The site on this phage gp6-like head-tail connector protein from Bacillota posed a mixed chemical problem. Its helices presented oily and aromatic side chains among polar ones, while its loops offered charges and exposed backbone. A nanobody had to cover the nonpolar surface without leaving buried polar groups unpaired. Nothing was tested at the bench: all structures and effects on binding were model predictions.

Target sequence: MLTIEEVKQYLHLDSDAEDDYLRILILLAGEMCENYTRLAMPDELPESYKQAMLVCIGYFFEQRDGTKNGVPSIFYTLLRPYRKAAF

Starting nanobody: EVQLQASGGGLVQAGGSLRLSCAASGSNFVVLSMAWYRQSPGKERELVAKSKGAKITYADSVKGRFTISNDAAKNTVDLQMNSLKPEDTAVYYCNAIAVLLGTPPLLRADVWGQGTQVTVSS

In silico complex, binder last:
């Protein structure tokens, strides 16, 4: 499970001011991962899966003011090994 | 703002197949779920299939014949319709639940496409 402390370390945050927003972003990132992989999030996250969540959260945190590009392509690359095929 | 574009409808003989496609486009959004609904004249709109994460839901009347598949990287959802029956004749609507980015709190949007006609002749 990705912790809020891991997210704050990734973002270089040293206060609790954004904690509620970060918790929302963690949930949102989890939903995005499950939509891409088409599988439930594993209980024990592989490090590359965790990195994909961090990339996603970092993008949303930095893009709060509404730039229009999608999530960085590395997100999909990191998750591809965990993806169930669809036909 | 998010828009949905559906395609792939048409006329087909009973027993045939069609594939519907729906794409979400716009800026500053994340799709949480996508679904297909349908509505026949004189009837209420009904859920046909829904995709959210690992969960897929089908209406009993289409189970085993229709397959929904999502591609979250493209924000698309397809509905493969096999063994079509005249009773499947309807306008099919794509639906998405999205989260709008830009300003906290994150806002939820319930978005609908304009519909595509599917007609199954006997």
């Amino acid at each position: 499970m990705l912790t809020i402390e891991e997210v704050k370390q990734y973002l270089h945050l040293d206060s609790d001011a954004e904690d509620d927003y970060l918790r929302i972003l963690i949930l949102l990132a989890g939903e995005m991962c499950e939509n891409y992989t088409r599988l439930a999030m594993p209980d024990e996250l592989p490090e590359s899966y965790k990195q994909a969540m961090l990339v996603c959260i970092g993008y949303f945190f930095e893009q709060r003011d509404g730039t229009k590009n999608g999530v960085p392509s590395i997100f999909y690359t990191l998750l591809r090994p965990y993806r169930k095929a669809a036909f | 703002e998010v828009q949905l574009q559906a395609s792939g409808g048409g006329l087909v003989q009973a027993g045939g197949s069609l594939r519907l496609s729906c794409a979400a486009s716009g800026s500053n959004f994340v799709v949480l779920s996508m679904a297909w609904y349908r509505q026949s004249p004189g009837k209420e709109r009904e859920l046909v299939a829904k995709s959210k994460g690992a969960k897929i839901t089908y209406a009993d009347s289409v189970k085993g014949r229709f397959t929904i598949s999502n591609d979250a990287a493209k924000n698309t959802v397809d509905l493969q319709m096999n063994s079509l029956k005249p009773e499947d004749t309807a306008v099919y609507y794509c639906n998405a639940i999205a989260v709008l980015l830009g300003t906290p709190p994150l806002l939820r949007a319930d978005v609908w496409g304009q519909g595509t006609q599917v007609t199954v002749s006997s």

Residues were numbered sequentially along each chain, without an antibody numbering scheme. At the start, the binder's CDR1 lay against target L28, E31, M32, N35, F60 and G66. CDR2 met target N35 and L39, CDR3 reached target Y21 and F60, and binder framework residues 70 to 73 touched target N35, Y36, R38, Y76 and R83. Each mutant was made from the current lead and compared with it.

## Mutant 1: P104R

Binder P104, in CDR3, rested against target Y21 and R64. Introducing P104R raised the predicted affinity, and the mutant became the lead. The arginine kept the Y21 contact and formed a salt bridge with target E18. Its long side chain probably suited a spot where it could lie along a ring and still reach a carboxylate.

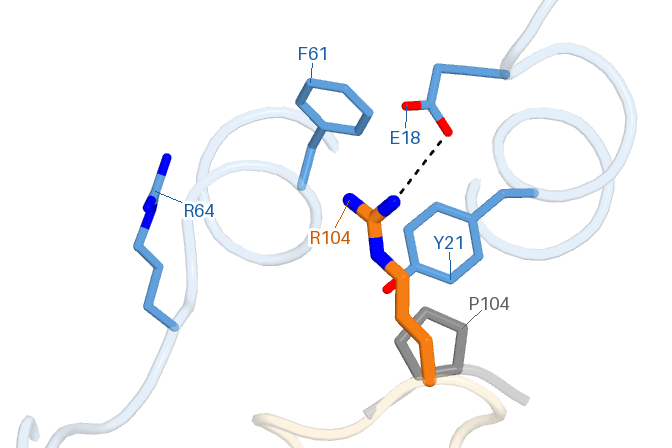
P104R beside target E18, Y21, F61 and R64, with the old side chain gray, the new one orange and target residues blue. The close-ups each come from a single predicted structure, whose polar contacts are dashed; a bond that most other predictions lack is treated as absent in the text.

## Mutant 2: L32S

In CDR1, binder L32 pressed against target E31 and made a backbone hydrogen bond to target N35. The model judged L32S a better binder, and it was carried forward. Serine preserved the backbone bond and added a hydrogen bond to E31, while CDR3 gained contacts with target Q63 and Y21. A small hydroxyl was likely a better neighbor for the carboxylate than a hydrocarbon had been.

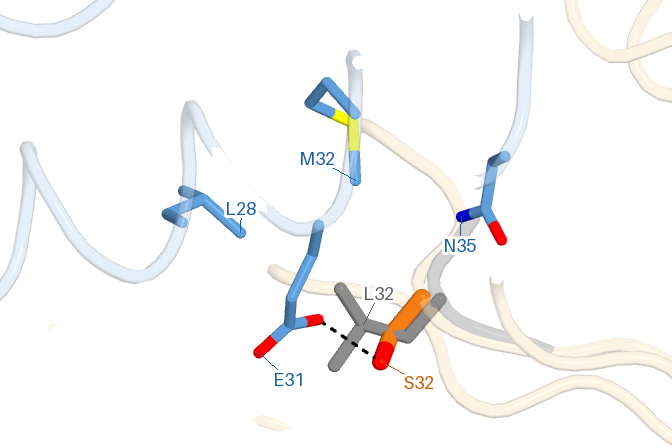
L32S with target L28, E31, M32 and N35.

## Mutant 3: G53L

The backbone of binder G53, in CDR2, hydrogen-bonded to target N35. The binder with G53L was predicted to be far weaker than the current lead and was dropped. The model could not place it reliably on the target. Glycine may have allowed a close approach, or a backbone turn, that leucine could not.

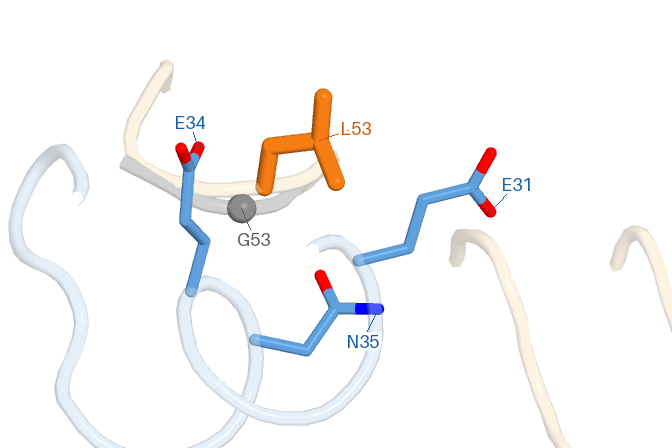
G53L with target E31, E34 and N35.

## Mutant 4: S32R + G53L + A54V

Binder S32 bonded to target E31 and N35, G53 bonded to N35, and neighboring A54 touched target L39 and A40. With all three replaced, predicted binding deteriorated sharply and the lead stood. No trustworthy complex emerged. Since G53L had done as much alone, the result said little about the other two substitutions.

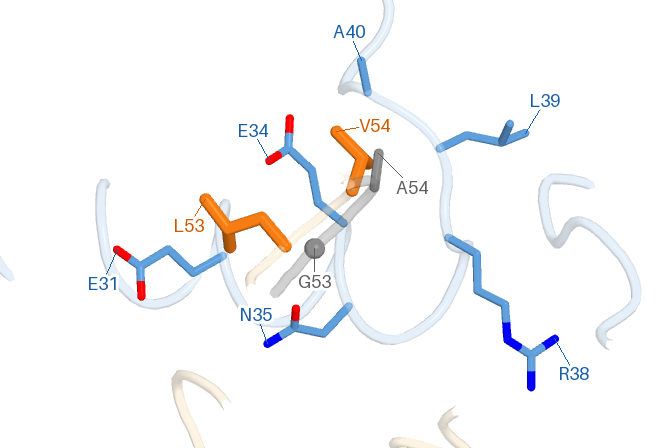
G53L and A54V with target E31, E34, N35, R38, L39 and A40.

## Mutant 5: R104E

Binder R104 paired with target E18 and lay on Y21, although it also sat near the like charge of target R64. Under R104E, computed binding was worse, so arginine stayed. The glutamate only grazed Y21 and R64, and the salt bridge was gone. Pairing with E18 apparently mattered more than relieving any repulsion from R64.

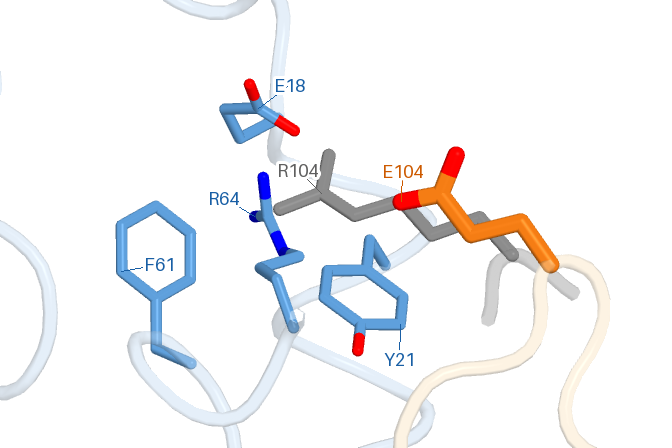
R104E with target E18, Y21, F61 and R64.

## Mutant 6: A54T

The methyl group of binder A54 sat against target L39 and A40. A54T greatly weakened predicted binding and was discarded. Threonine touched the same two residues, so the contacts did not explain the loss. The space may simply have been too tight for anything larger than alanine.

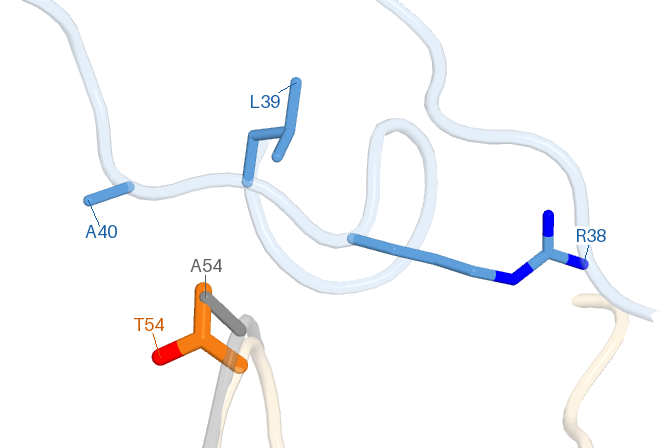
A54T with target R38, L39 and A40.

## Mutant 7: S27W

Binder S27, in CDR1, had no consistent contact with the target. Introducing S27W increased the computed affinity and gave a new lead. The indole lay against target N69, and new hydrogen bonds joined the backbones of binder N28 and F29 to N69, and that of F29 to target G70. CDR3 gave up contacts with target Y59 and Q63. The broad ring probably steadied the target loop against CDR1, aligning the bonding groups.

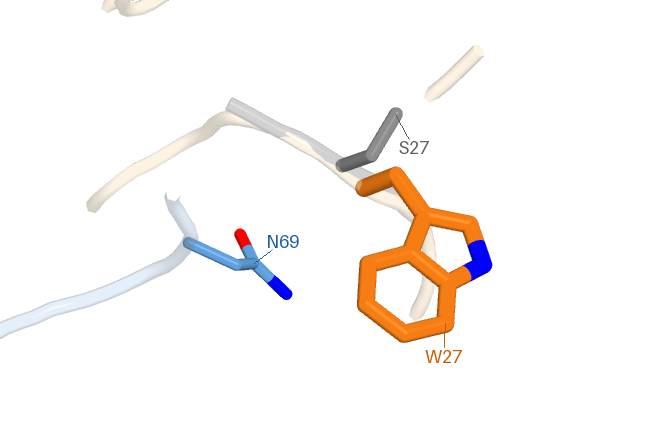
S27W with target N69.

## Mutant 8: G26K

In the current lead, binder G26 made a backbone hydrogen bond to target N69. G26K was predicted to be a much poorer binder and was rejected. Lysine found no stable partner, and the bonds from binder N28 and F29 to target N69 and G70 also vanished. Glycine can adopt backbone angles that other residues resist, and this stretch of CDR1 may have depended on them.

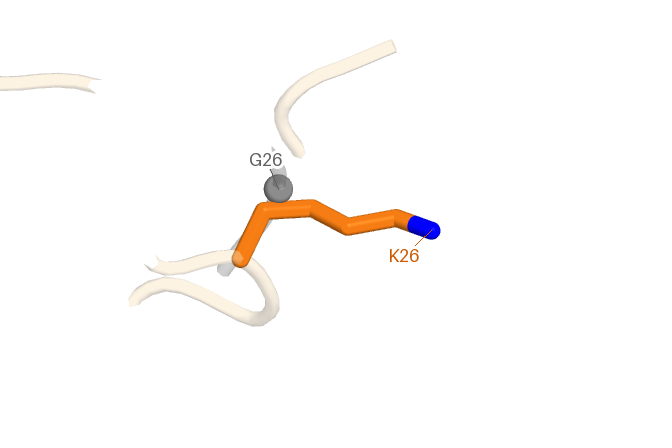
G26K, with no target residue near enough to be drawn.

## Mutant 9: V30Y

Binder V30, in CDR1, nestled among target L28, M32, F60 and G70. The binder with V30Y came out weaker in the prediction, and valine was retained. Tyrosine hydrogen-bonded to target N35 and the M32 backbone, and binder K52 gained a salt bridge with target E31. However, the ring no longer touched F60 or G70, and binder F29 and V31 lost backbone bonds to target G70 and N35. Extra polar contacts seemingly could not repay a poor fit in a small nonpolar hollow.

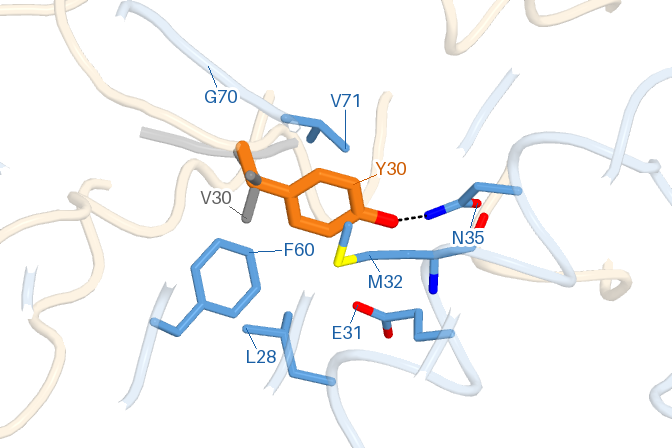
V30Y with target L28, E31, M32, N35, F60, G70 and V71.

## Mutant 10: R108Y

Binder R108, in CDR3, formed a salt bridge with target E31. With R108Y, predicted binding held about steady, and the lead was unchanged. Tyrosine made no lasting contact, but binder K52 took over the pairing with E31. That exchange may explain why the arginine was dispensable.

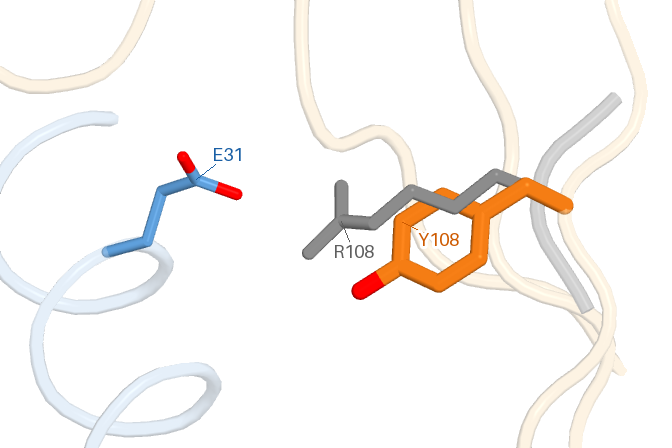
R108Y with target E31.

## Mutant 11: V99G

In CDR3, binder V99 leaned on target L28. Under V99G, modelled binding was worse, and the mutant was set aside. Glycine scarcely reached L28, and binder N28 and F29 lost their backbone bonds to target N69 and G70. The valine probably both covered nonpolar surface and helped brace the binder's loops.

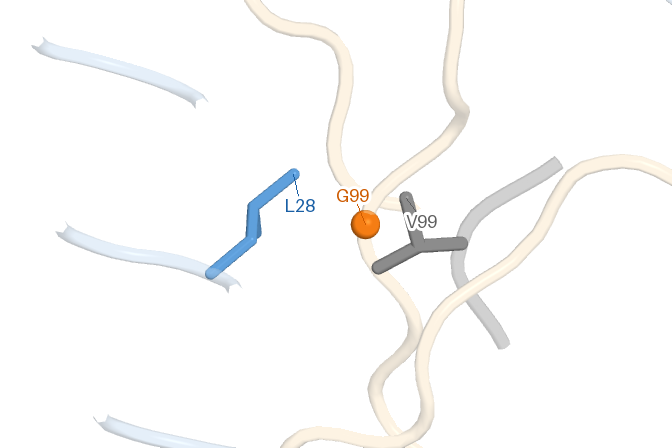
V99G with target L28.

## Mutant 12: G26L

This substitution again replaced binder G26, whose backbone bonded to target N69. G26L weakened predicted binding, and glycine remained. Leucine only brushed N69, and binder N28, F29 and L101 all lost contacts with that residue. Because a charged and a nonpolar side chain had both disturbed this region, backbone shape seemed a likelier cause than charge.

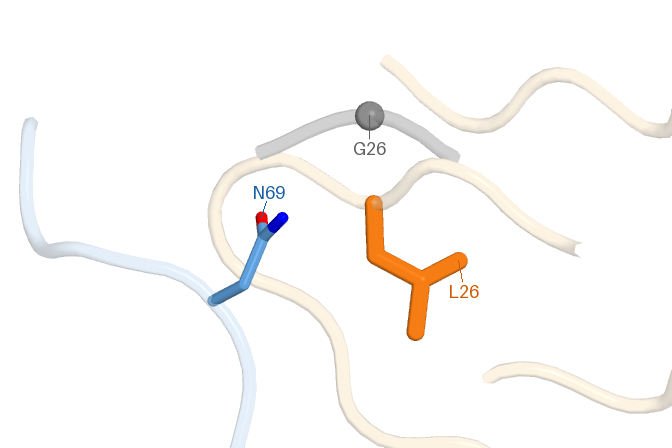
G26L with target N69.

## Mutant 13: G26T + V99N + R108M

The original binder residues supplied, respectively, a backbone bond to target N69, contact with target L28 and a salt bridge to target E31. Replacing them together greatly lowered the predicted affinity, and the lead was kept. The model found no dependable binding arrangement. Earlier mutants cast suspicion on positions 26 and 99, but the three effects could not be separated.

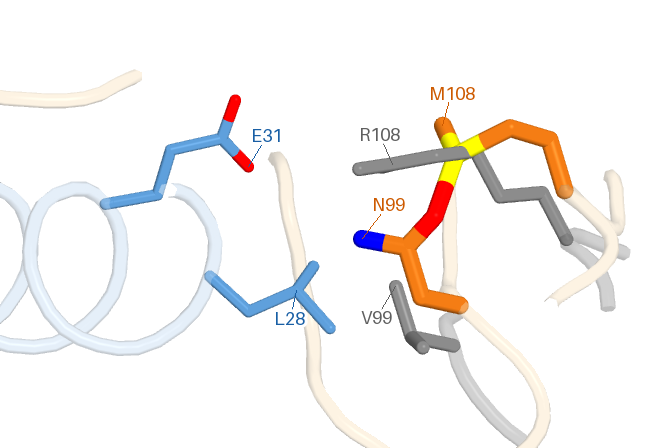
V99N and R108M with target L28 and E31.

## Mutant 14: A54L

Binder A54 still lay against target L39 and A40. The model rated A54L a far worse binder, and it was not adopted. Leucine kept both contacts and added target E34 and R38, yet across the interface CDR1 lost backbone bonds to target N69 and G70. As with threonine, room was the likely problem, and here the extra bulk may have shifted the whole binder.

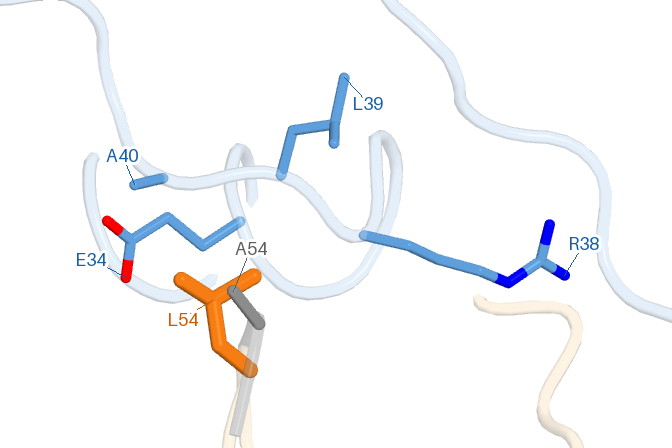
A54L with target E34, R38, L39 and A40.

## Mutant 15: S32T + L101I + G102F

Binder S32 hydrogen-bonded to target E31 and N35. In CDR3, L101 touched target F60, Q63 and N69, while G102 skimmed target Q63 and D65. The triple mutant was predicted to bind more weakly than the current lead and went no further. Phenylalanine spread across target Y59 and Q63 through G66, but threonine lacked the hydrogen bond to E31 and isoleucine retained only F60. Binder N28 and F29 also lost their bonds to N69. These losses plausibly outweighed the new surface, though no single substitution could be blamed.

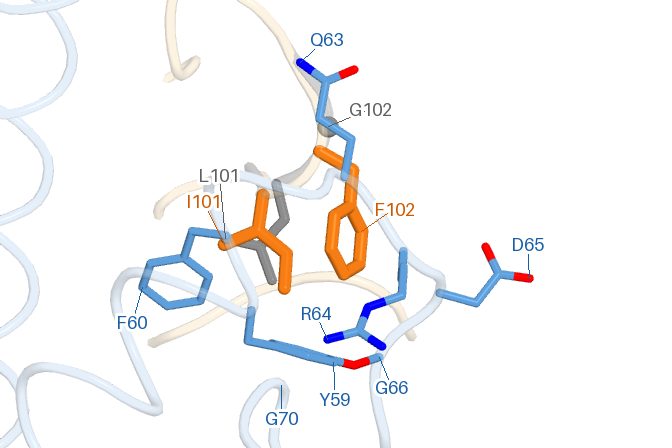
L101I and G102F with target Y59, F60, Q63, R64, D65, G66 and G70.

## Mutant 16: N28G + T103G + L107S

Binder N28 touched target G66 and bonded through its backbone to N69. In CDR3, T103 was only marginally in contact with target Y21, and L107 had no regular partner. Predicted binding stayed about level, so the lead did not change. G28 kept the N69 bond, G103 made a backbone bond to Y21, and S107 remained unengaged. The three side chains had probably contributed little, unless gains and losses cancelled.

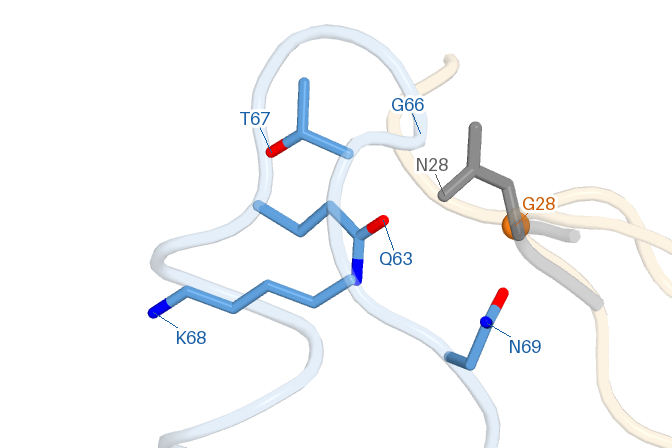
N28G with target Q63, G66, T67, K68 and N69.

## Mutant 17: V30L

Binder V30 occupied the hollow between target L28, M32, F60 and G70. Under V30L, binding was expected to be worse, and valine again stayed. Leucine touched only M32 and F60, and binder F29 lost its bonds to target N69 and G70. Since leucine is also nonpolar, size and shape were the likely difficulty, as with tyrosine.

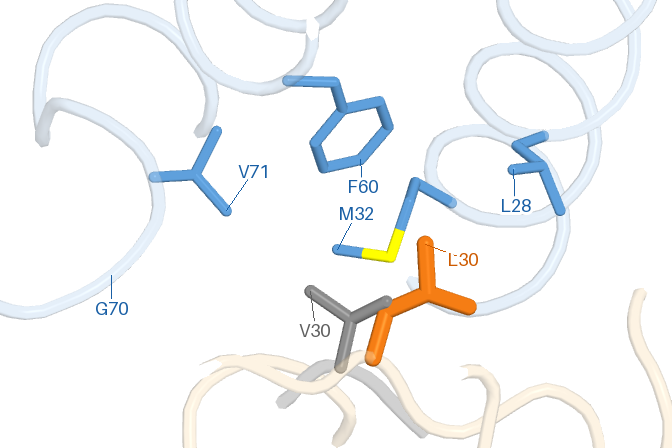
V30L with target L28, M32, F60, G70 and V71.

## Mutant 18: N28G + L106F + L107S

Binder N28 met target G66 and N69, L107 had no partner, and L106, in CDR3, only grazed target Y21, I24, L25 and L28. The combination improved predicted binding and became the lead. F106 settled against target L28 and F60, and G28 kept its bond to N69. Binder V30 lost touch with L28, and R108 no longer paired with target E31. N28G and L107S had appeared in the roughly neutral mutant 16, which pointed to better nonpolar packing by phenylalanine, although L106F was never tried alone.

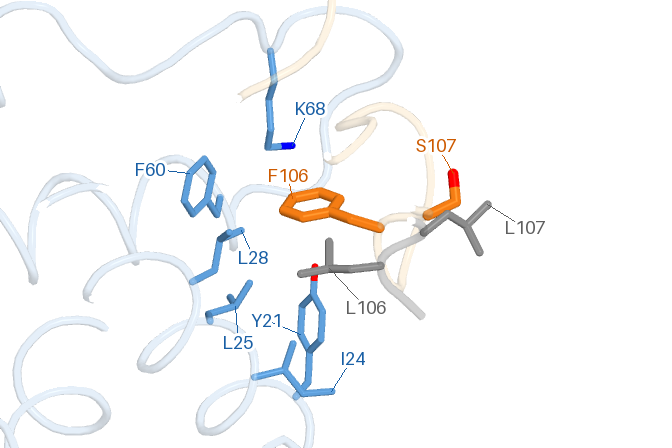
L106F and L107S with target Y21, I24, L25, L28, F60 and K68.

## The resulting design

Mutant 18 was the best design overall, carrying S27W + N28G + L32S + P104R + L106F + L107S. It was predicted to bind far better than the starting nanobody, and its interface was modelled with confidence.

Final nanobody: EVQLQASGGGLVQAGGSLRLSCAASGWGFVVSSMAWYRQSPGKERELVAKSKGAKITYADSVKGRFTISNDAAKNTVDLQMNSLKPEDTAVYYCNAIAVLLGTRPFSRADVWGQGTQVTVSS

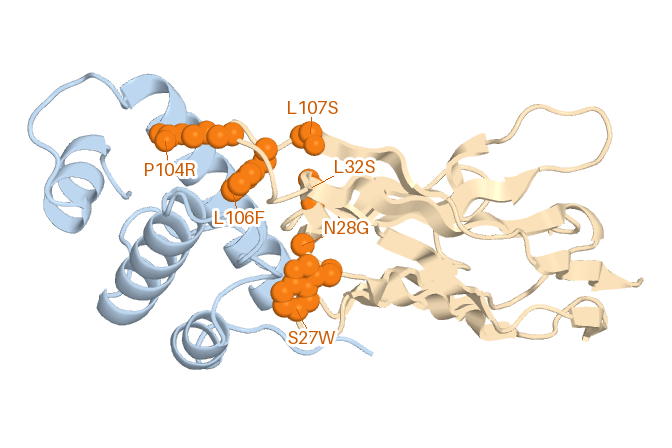
The final complex, with the target pale blue, the binder pale orange and side chains that differ from the start as orange spheres.

## What the target asked of a binder

The predictions favored nonpolar cover for target L28, M32 and F60, supplied by a compact valine at binder position 30, by V99 and L101, and probably by an aromatic ring at 106. Around this core, they favored a small hydroxyl at binder 32 for target E31 and an arginine at 104 for target E18 and Y21. A tryptophan at binder 27 suited target N69, alongside backbone bonds from CDR1 to N69 and G70.

Target N35 was held by the backbones of binder residues 31, 32 and 53. The binder framework added N70 against target N35 and R38, D71 against R83, and A72 and A73 against Y36, though these were never varied.

The predictions argued against replacing binder G26 or G53, enlarging A54 or V30, stripping the side chain from 99, or placing an acid at 104. Positions 107 and 108 appeared more forgiving. Added contacts were not enough in themselves: several mutants gained them, lost CDR1's backbone bonds to the target loop, and were predicted to bind less well.